# Designing a minibinder against an EF-hand domain-containing protein

The target was an EF-hand domain-containing protein from Clupeocephala, possibly a single domain of it.

Target sequence: MAKFLTQDQINEFKECFSLYDRQRKGKIEAKELITVMRCLGSSPTPSEVQRHLLSHNMDQEGELDFSTFLRIMHRQLQQEAPEQEILEAMRMADKEQKGFILASELRAKLTGLGEKLTDKEVDELLQEVGVGADGRVHCEQFAKAATRCHIKH

Starting binder: SKDEIIRRFVEAMRSSPGIPPDSILRYFLRLVMSSGMSPDDSSDLILIILFLYFRFRRRRRRRR

The predicted pose of the binder on its target:
């Protein structure tokens, strides 16, 4: 399902693109594409950026105008849904479909598997995530907190 | 195994300075969901990966 970009999103993209259009000729260097995309909240890999450039017959030495940048951003954002993807993943873990996961259950898993965090490390993590007074980590709140962290420079 | 997947995720987050952490997260979530393991095992891995991702993002920012 394709999503529309809002006029506010297009305006924001134009403003950021313009900061990297140093010669004011309506183009940015392909080398800077990944940085501009990340500034605008996208999380492309270098391989994804290379594939975007190749699909427009470019390499890292080329330049791209705003219309090409906008098409690349739109396609990339359709592939990316980090908040929605995280939320859907948490819903699969939420066996009773209540919209939350118990902090006690998370603690048992985080201390018992993989890195085996200490109880103090889990305490710090839960405080940063935002656990309700009822001992619940709400799935929508977590998904927003996780993506909000990468939006800052 | 669950431990092996978690180890690979942690190593990717630590050892891939040119790869965005969100891309690493997406790759491992897709790996778990496509692995054919039990719903309980998938649930455990998803939760652990998501919370380790959050923790790594916070620690990386503070060290810089």
């Amino acid at each position: 399902m394709a999503k529309f970009l809002t006029q506010d999103q297009i305006n924001e993209f134009k403003e950021c693109f313009s900061l990297y259009d140093r010669q004011r000729k309506g183009k940015i260097e392909a080398k800077e594409l990944i940085t501009v995309m990340r500034c605008l909240g996208s999380s492309p890999t270098p391989s994804e950026v290379q594939r975007h450039l190749l699909s427009h017959n470019m390499d890292q030495e080329g330049e791209l105008d705003f219309s090409t940048f906008l098409r690349i951003m739109h396609r990339q954002l359709q592939q990316e849904a980090p908040e929605q993807e995280i939320l859907e993943a948490m819903r699969m873990a939420d066996k009773e479909q209540k919209g939350f996961i118990l902090a006690s259950e998370l603690r048992a898993k985080l201390t018992g598997l993989g890195e085996k965090l200490t109880d103090k490390e889990v305490d710090e993590l839960l405080q940063e995530v935002g656990v309700g007074a009822d001992g619940r980590v709400h799935c929508e709140q977590f998904a927003k907190a996780a993506t909000r962290c990468h939006i800052k420079h | 195994s669950k431990d092996e997947i978690i180890r690979r995720f942690v190593e990717a987050m630590r050892s891939s300075p040119g790869i965005p952490p969100d891309s690493i997260l997406r790759y491992f979530l897709r790996l778990v969901m496509s692995s054919g393991m039990s719903p309980d095992d998938s649930s455990d891995l998803i939760l652990i990966i998501l919370f380790l991702y959050f923790r790594f993002r916070r620690r990386r920012r503070r060290r810089r």

All structures and binding effects described here came from computation, not measurement.

## 1. I6E and L25V

In the starting binder, I6 touched target L113 and G114, and L25 touched target I86. Our calculations indicated that I6E with L25V disfavored complex formation. The variant could not be placed reliably on the target. Adding charge beside a leucine or shortening a hydrophobic side chain may have hurt.

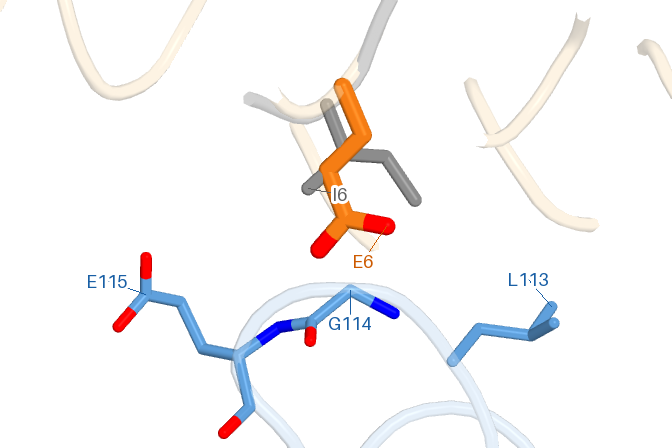
I6E, overlaid on the earlier pose near target L113, G114 and E115, with the old side chain gray, the new one orange and target residues blue. Throughout, dashed lines are the polar contacts of just the one model drawn; the discussion ignores those that don't recur across predictions.

## 2. R14M and L50H

Binder R14 had no steady partner, while L50 lay against target I86, M90 and F142. The predicted outcome of R14M with L50H was a less stable complex. No dependable pose emerged. Polar histidine plausibly suited that hydrophobic patch poorly, though R14M may have contributed.

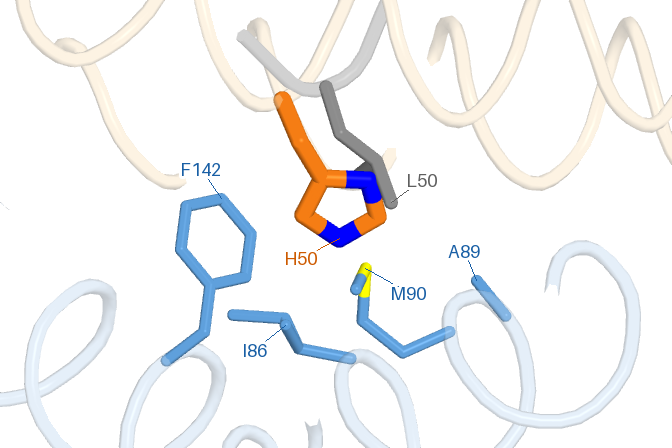
L50H with target I86, A89, M90 and F142.

## 3. S23K and L47K

Binder S23 grazed target S43, and L47 sat among target A93, I101, L106 and K109. Together, S23K and L47K were predicted to be unfavorable for binding. The bound arrangement was uncertain, but one possible cost was burying a positive charge near target K109.

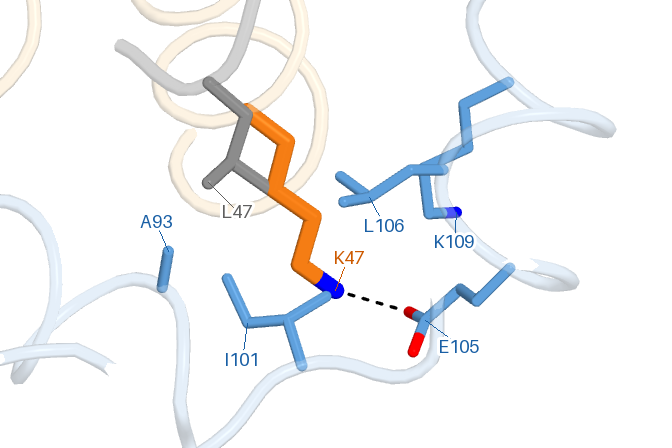
L47K with target A93, I101, L106 and K109.

## 4. F51L

Binder F51, in helix 3, contacted target M90, L106, L110, L125, V129 and F142. Calculations indicated that F51L disfavored complex formation. The model gave no trustworthy pose; leucine was probably too small to fill this broad hydrophobic pocket.

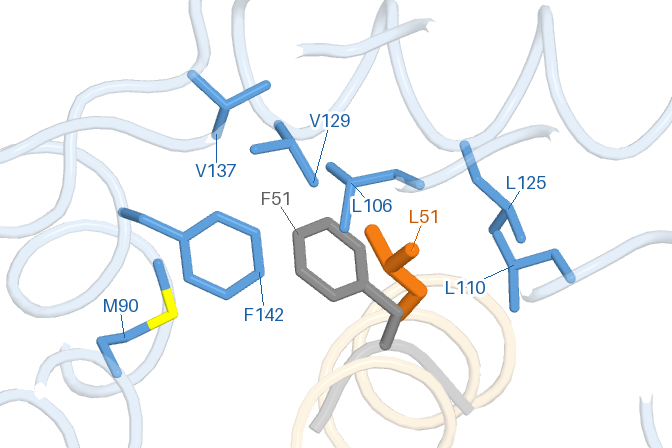
F51L amid target M90, L106, L110, L125, V129 and F142.

## 5. F54L

One turn along, binder F54 touched target L125, E128, V129, F142, A145 and A146. The computed outcome of F54L was a more stable complex, and this variant became the working design.

L54 retained only target F142 and A146, but binder S43, I46 and R57 gained contacts with target K95, A93 and A146, respectively. A smaller hydrophobic residue may have let helix 3 settle better.

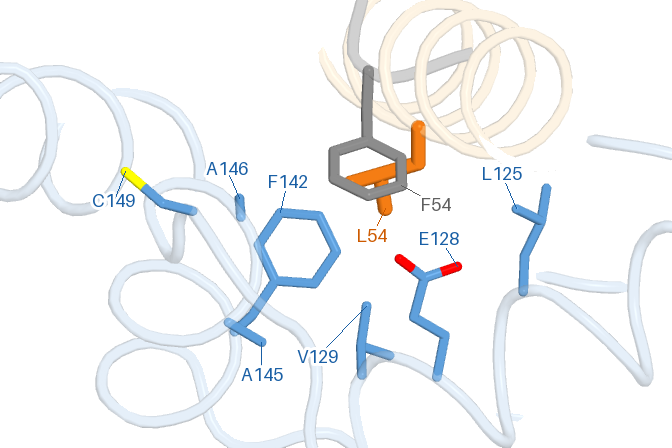
F54L with target L125, V129, F142 and A146.

## 6. I19R

Binder I19, in the loop before helix 2, had no consistent target contact. I19R was predicted to be strongly unfavorable for binding. R19 found no partner either. Elsewhere, binder R14 gained a salt bridge to target E115, while contacts with target E88 and K95 were lost by binder M33 and S43. These shifts did not clearly explain so large a penalty.

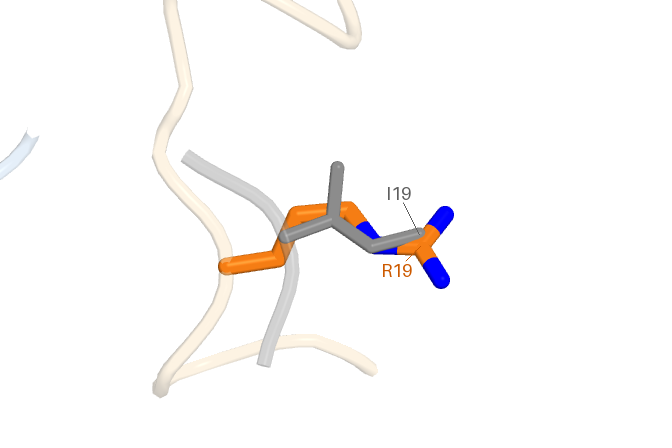
I19R, with the old binder overlaid on the new pose and no target residue near enough to draw.

## 7. L29I and L54R

Binder L29 rested on target A89, and L54 on target F142 and A146. Our calculations indicated that L29I with L54R strongly disfavored complex formation. No reliable pose was found. Arginine probably clashed with the nonpolar site, although branched isoleucine could also have disturbed helix 2.

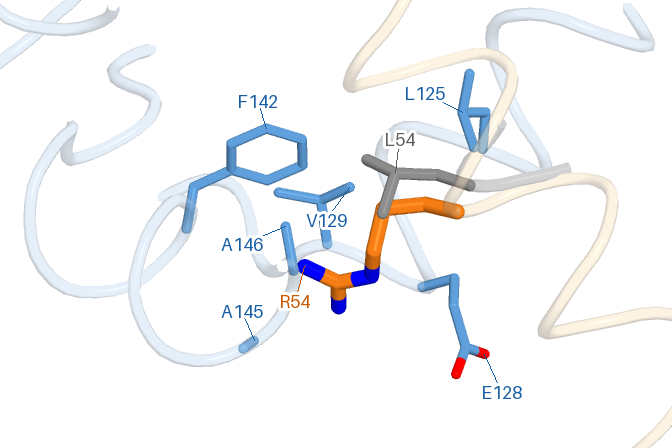
L54R with target L125, E128, F142 and A146.

## 8. Y27Q and L47V

Binder Y27 lacked a steady partner, while L47 touched target A93, I101, L106 and K109. The modelled effect of Y27Q with L47V was to stabilize the complex, and both entered the working design.

Q27 remained unengaged, while V47 met target L106, K109 and L110. Compact, nonpolar valine may have fitted better, but this variant did not separate the two replacements.

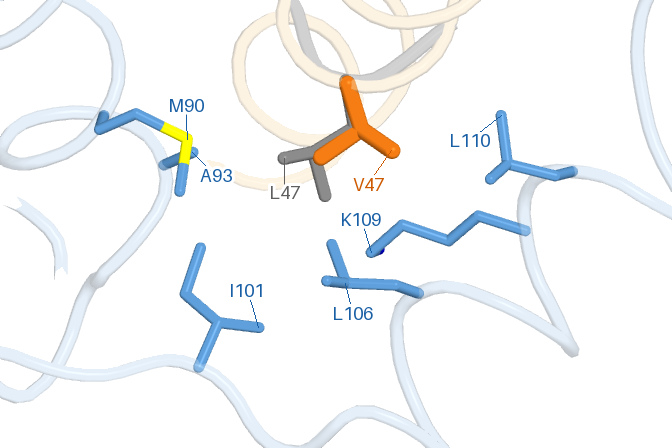
L47V with target A93, I101, L106, K109 and L110.

## 9. M13L and R26P

Binder M13 had no regular target contact; R26 formed a salt bridge with target E48 and touched E80 and E85. M13L with R26P was predicted to be highly unfavorable for binding. L13 gained no partner, and P26 kept only target E85. Proline was the likelier cause, since it removed a charge facing acidic residues and can distort a helix.

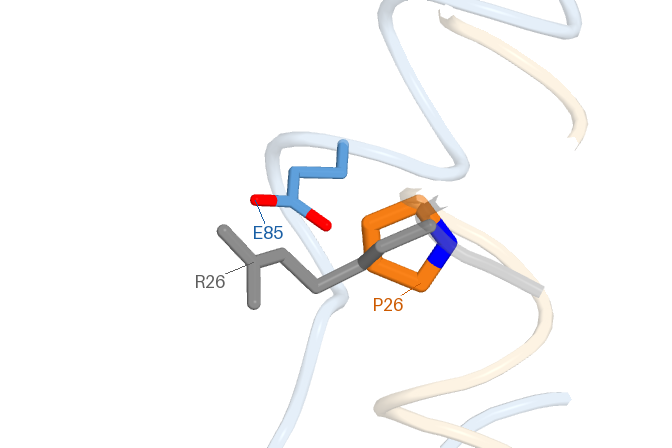
R26P near target E85, with the old binder overlaid on the new pose.

## 10. P20Q

Binder P20, at the start of helix 2, made no steady contact in the working design. Calculations indicated that P20Q favored complex formation, and it was carried forward.

Q20 hydrogen-bonded to the backbone of target R38 and C39 and touched L40 and G41. Binder S23 gained hydrogen bonds to target S42 and S43. Replacing proline supplied a backbone NH and more flexibility, which may have helped this segment meet the target.

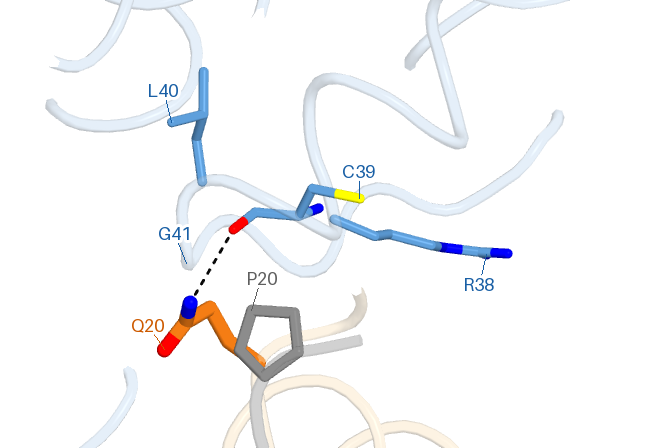
P20Q with target R38, C39, L40 and G41.

## 11. Q27T and M33W

Binder Q27 now touched target R38, and M33 lay across target E88, A89 and M92. The predicted outcome of Q27T with M33W was a greatly destabilized complex. T27 had no partner, W33 kept only target M92, and binder Q20 lost its hydrogen bonds to the target backbone. Bulky tryptophan, shorter threonine or both may have displaced helix 2.

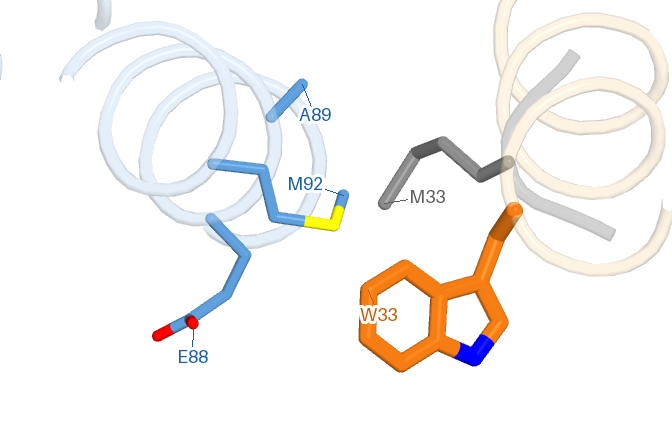
M33W with target E88, A89 and M92.

## 12. Q20L and S23Q

Binder Q20 hydrogen-bonded to target R38 and C39, and S23 to target S42 and S43. Q20L with S23Q was computed to be unfavorable for binding. L20 only brushed target G41, and Q23 scarcely reached target S43. The lost hydrogen bonds were the likely cost, though neither replacement was tested alone.

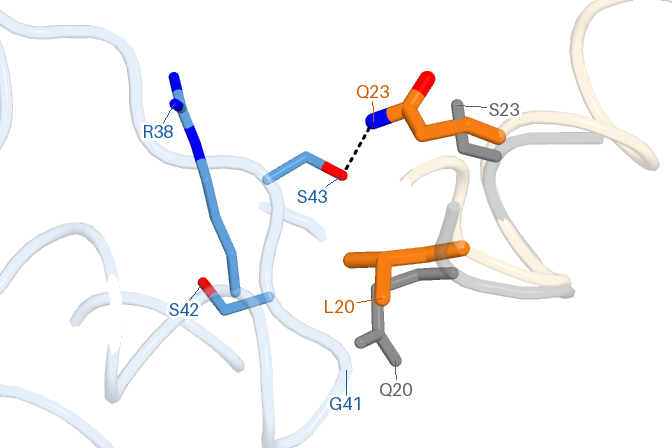
Q20L and S23Q near target R38, G41, S42 and S43, with the old binder overlaid on the new pose.

## 13. R26Q

Binder R26 formed salt bridges with target E80 and E85, hydrogen-bonded to G41, and touched S43 and P82. Our calculations indicated that R26Q disfavored complex formation. Q26 kept target P82 and hydrogen-bonded to E85, but the salt bridges disappeared. As with proline, this suggested that arginine's charge and reach mattered.

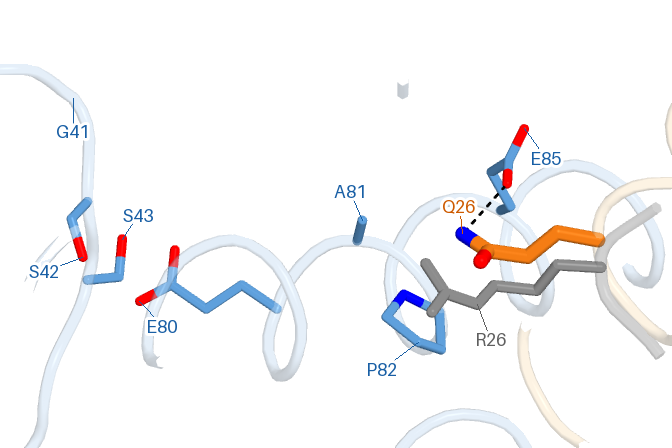
R26Q with target G41, S43, E80, P82 and E85.

## 14. Q27Y

Binder Q27, which lay against target R38, was returned to tyrosine. The computed outcome of Q27Y was a less stable complex. Y27 made no steady contact, and binder I19 and Q20 also lost contacts with target R38. Glutamine apparently helped seat this region in a way the larger ring did not.

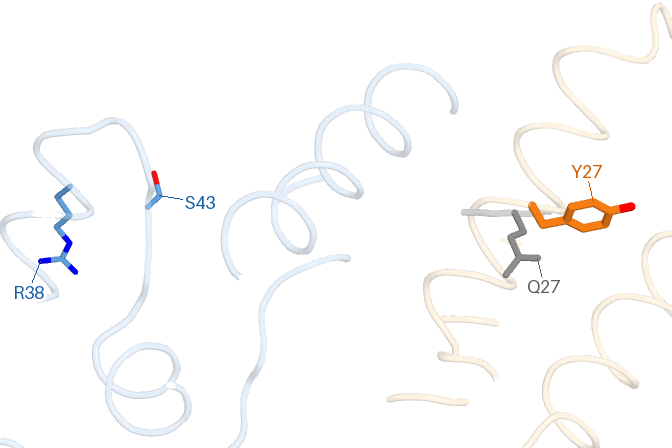
Q27Y with target R38 and S43.

## 15. P39T

Binder P39, at the start of helix 3, touched target K95. P39T was predicted to be roughly neutral for binding and was not kept. T39 only skimmed K95, suggesting that this peripheral contact contributed little.

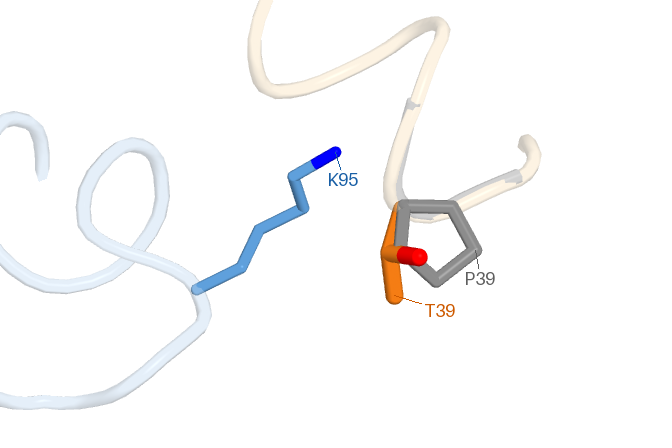
P39T beside target K95.

## 16. S23N and I46F

Binder S23 hydrogen-bonded to target S42 and S43, and I46 rested on target A89, M92 and A93. Calculations indicated that S23N with I46F strongly disfavored complex formation. N23 bonded to target G41 instead, F46 lost target A93, and binder Q20 lost its bonds to the target backbone. Either larger side chain may have disrupted a close fit.

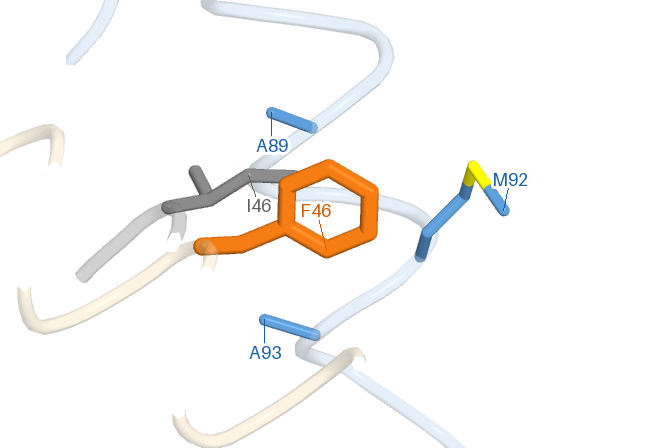
I46F with target A89, M92 and A93.

## 17. M13L and I19R

Binder M13 still lacked a partner, while I19 now touched target R38. The predicted outcome of M13L with I19R was a more stable complex, and both were kept.

L13 remained unengaged. R19 formed a salt bridge with target E12, touched L40 and made a backbone hydrogen bond with C39, while binder Q20 gave up its bonds to that region. I19R alone had fared badly, so the intervening replacements may have brought the loop within reach of target E12. A contribution from M13L could not be excluded.

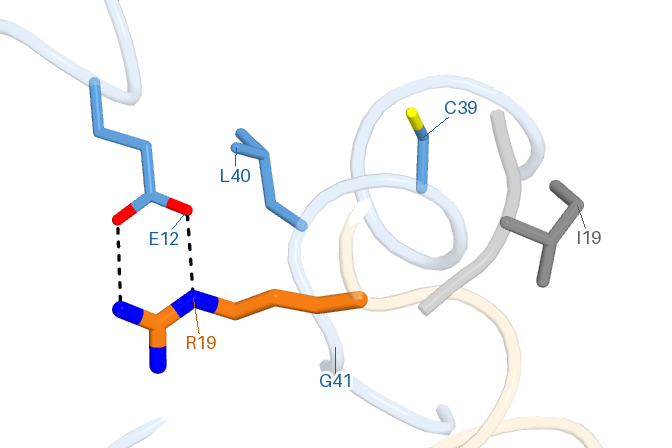
I19R near target E12, C39, L40 and G41, with the old binder overlaid on the new pose.

## What the predictions favored

The best design carried M13L, I19R, P20Q, Y27Q, L47V and F54L, and was predicted to bind far better than the starting binder.

Final sequence: SKDEIIRRFVEALRSSPGRQPDSILRQFLRLVMSSGMSPDDSSDLIVIILFLYLRFRRRRRRRR

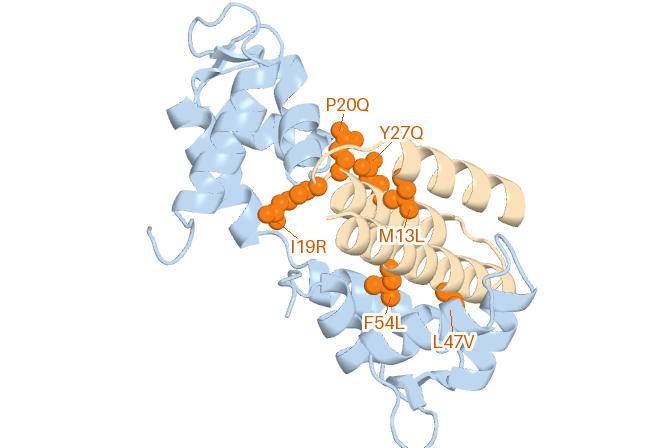
The final complex, with the target pale blue, the binder pale orange and side chains changed from the start as orange spheres.

The predictions favored a hydrophobic face on binder helix 3, sized position by position: aromatic F51 for the pocket around target L106, L110 and F142, but smaller leucine at 54. Paired replacements also supported aliphatic I46, V47 and L50. Around this face, binder D40 and D44 met target K95 and K109, and the binder's C-terminal arginines met target E115, E121, E124 and E128.

In the binder's loop and helix 2, the predictions favored arginine at 26 for target E80 and E85, and glutamine at 20 and 27 with small, polar S23 along target R38 to S43. Arginine at 19 appeared useful only where it could reach target E12.

The clearest things to avoid in the binder were shrinking F51, removing the charge at 26 and restoring tyrosine at 27. Paired replacements argued, less directly, against charged or polar residues at 47, 50 and 54, and against bulky aromatics at 33 and 46.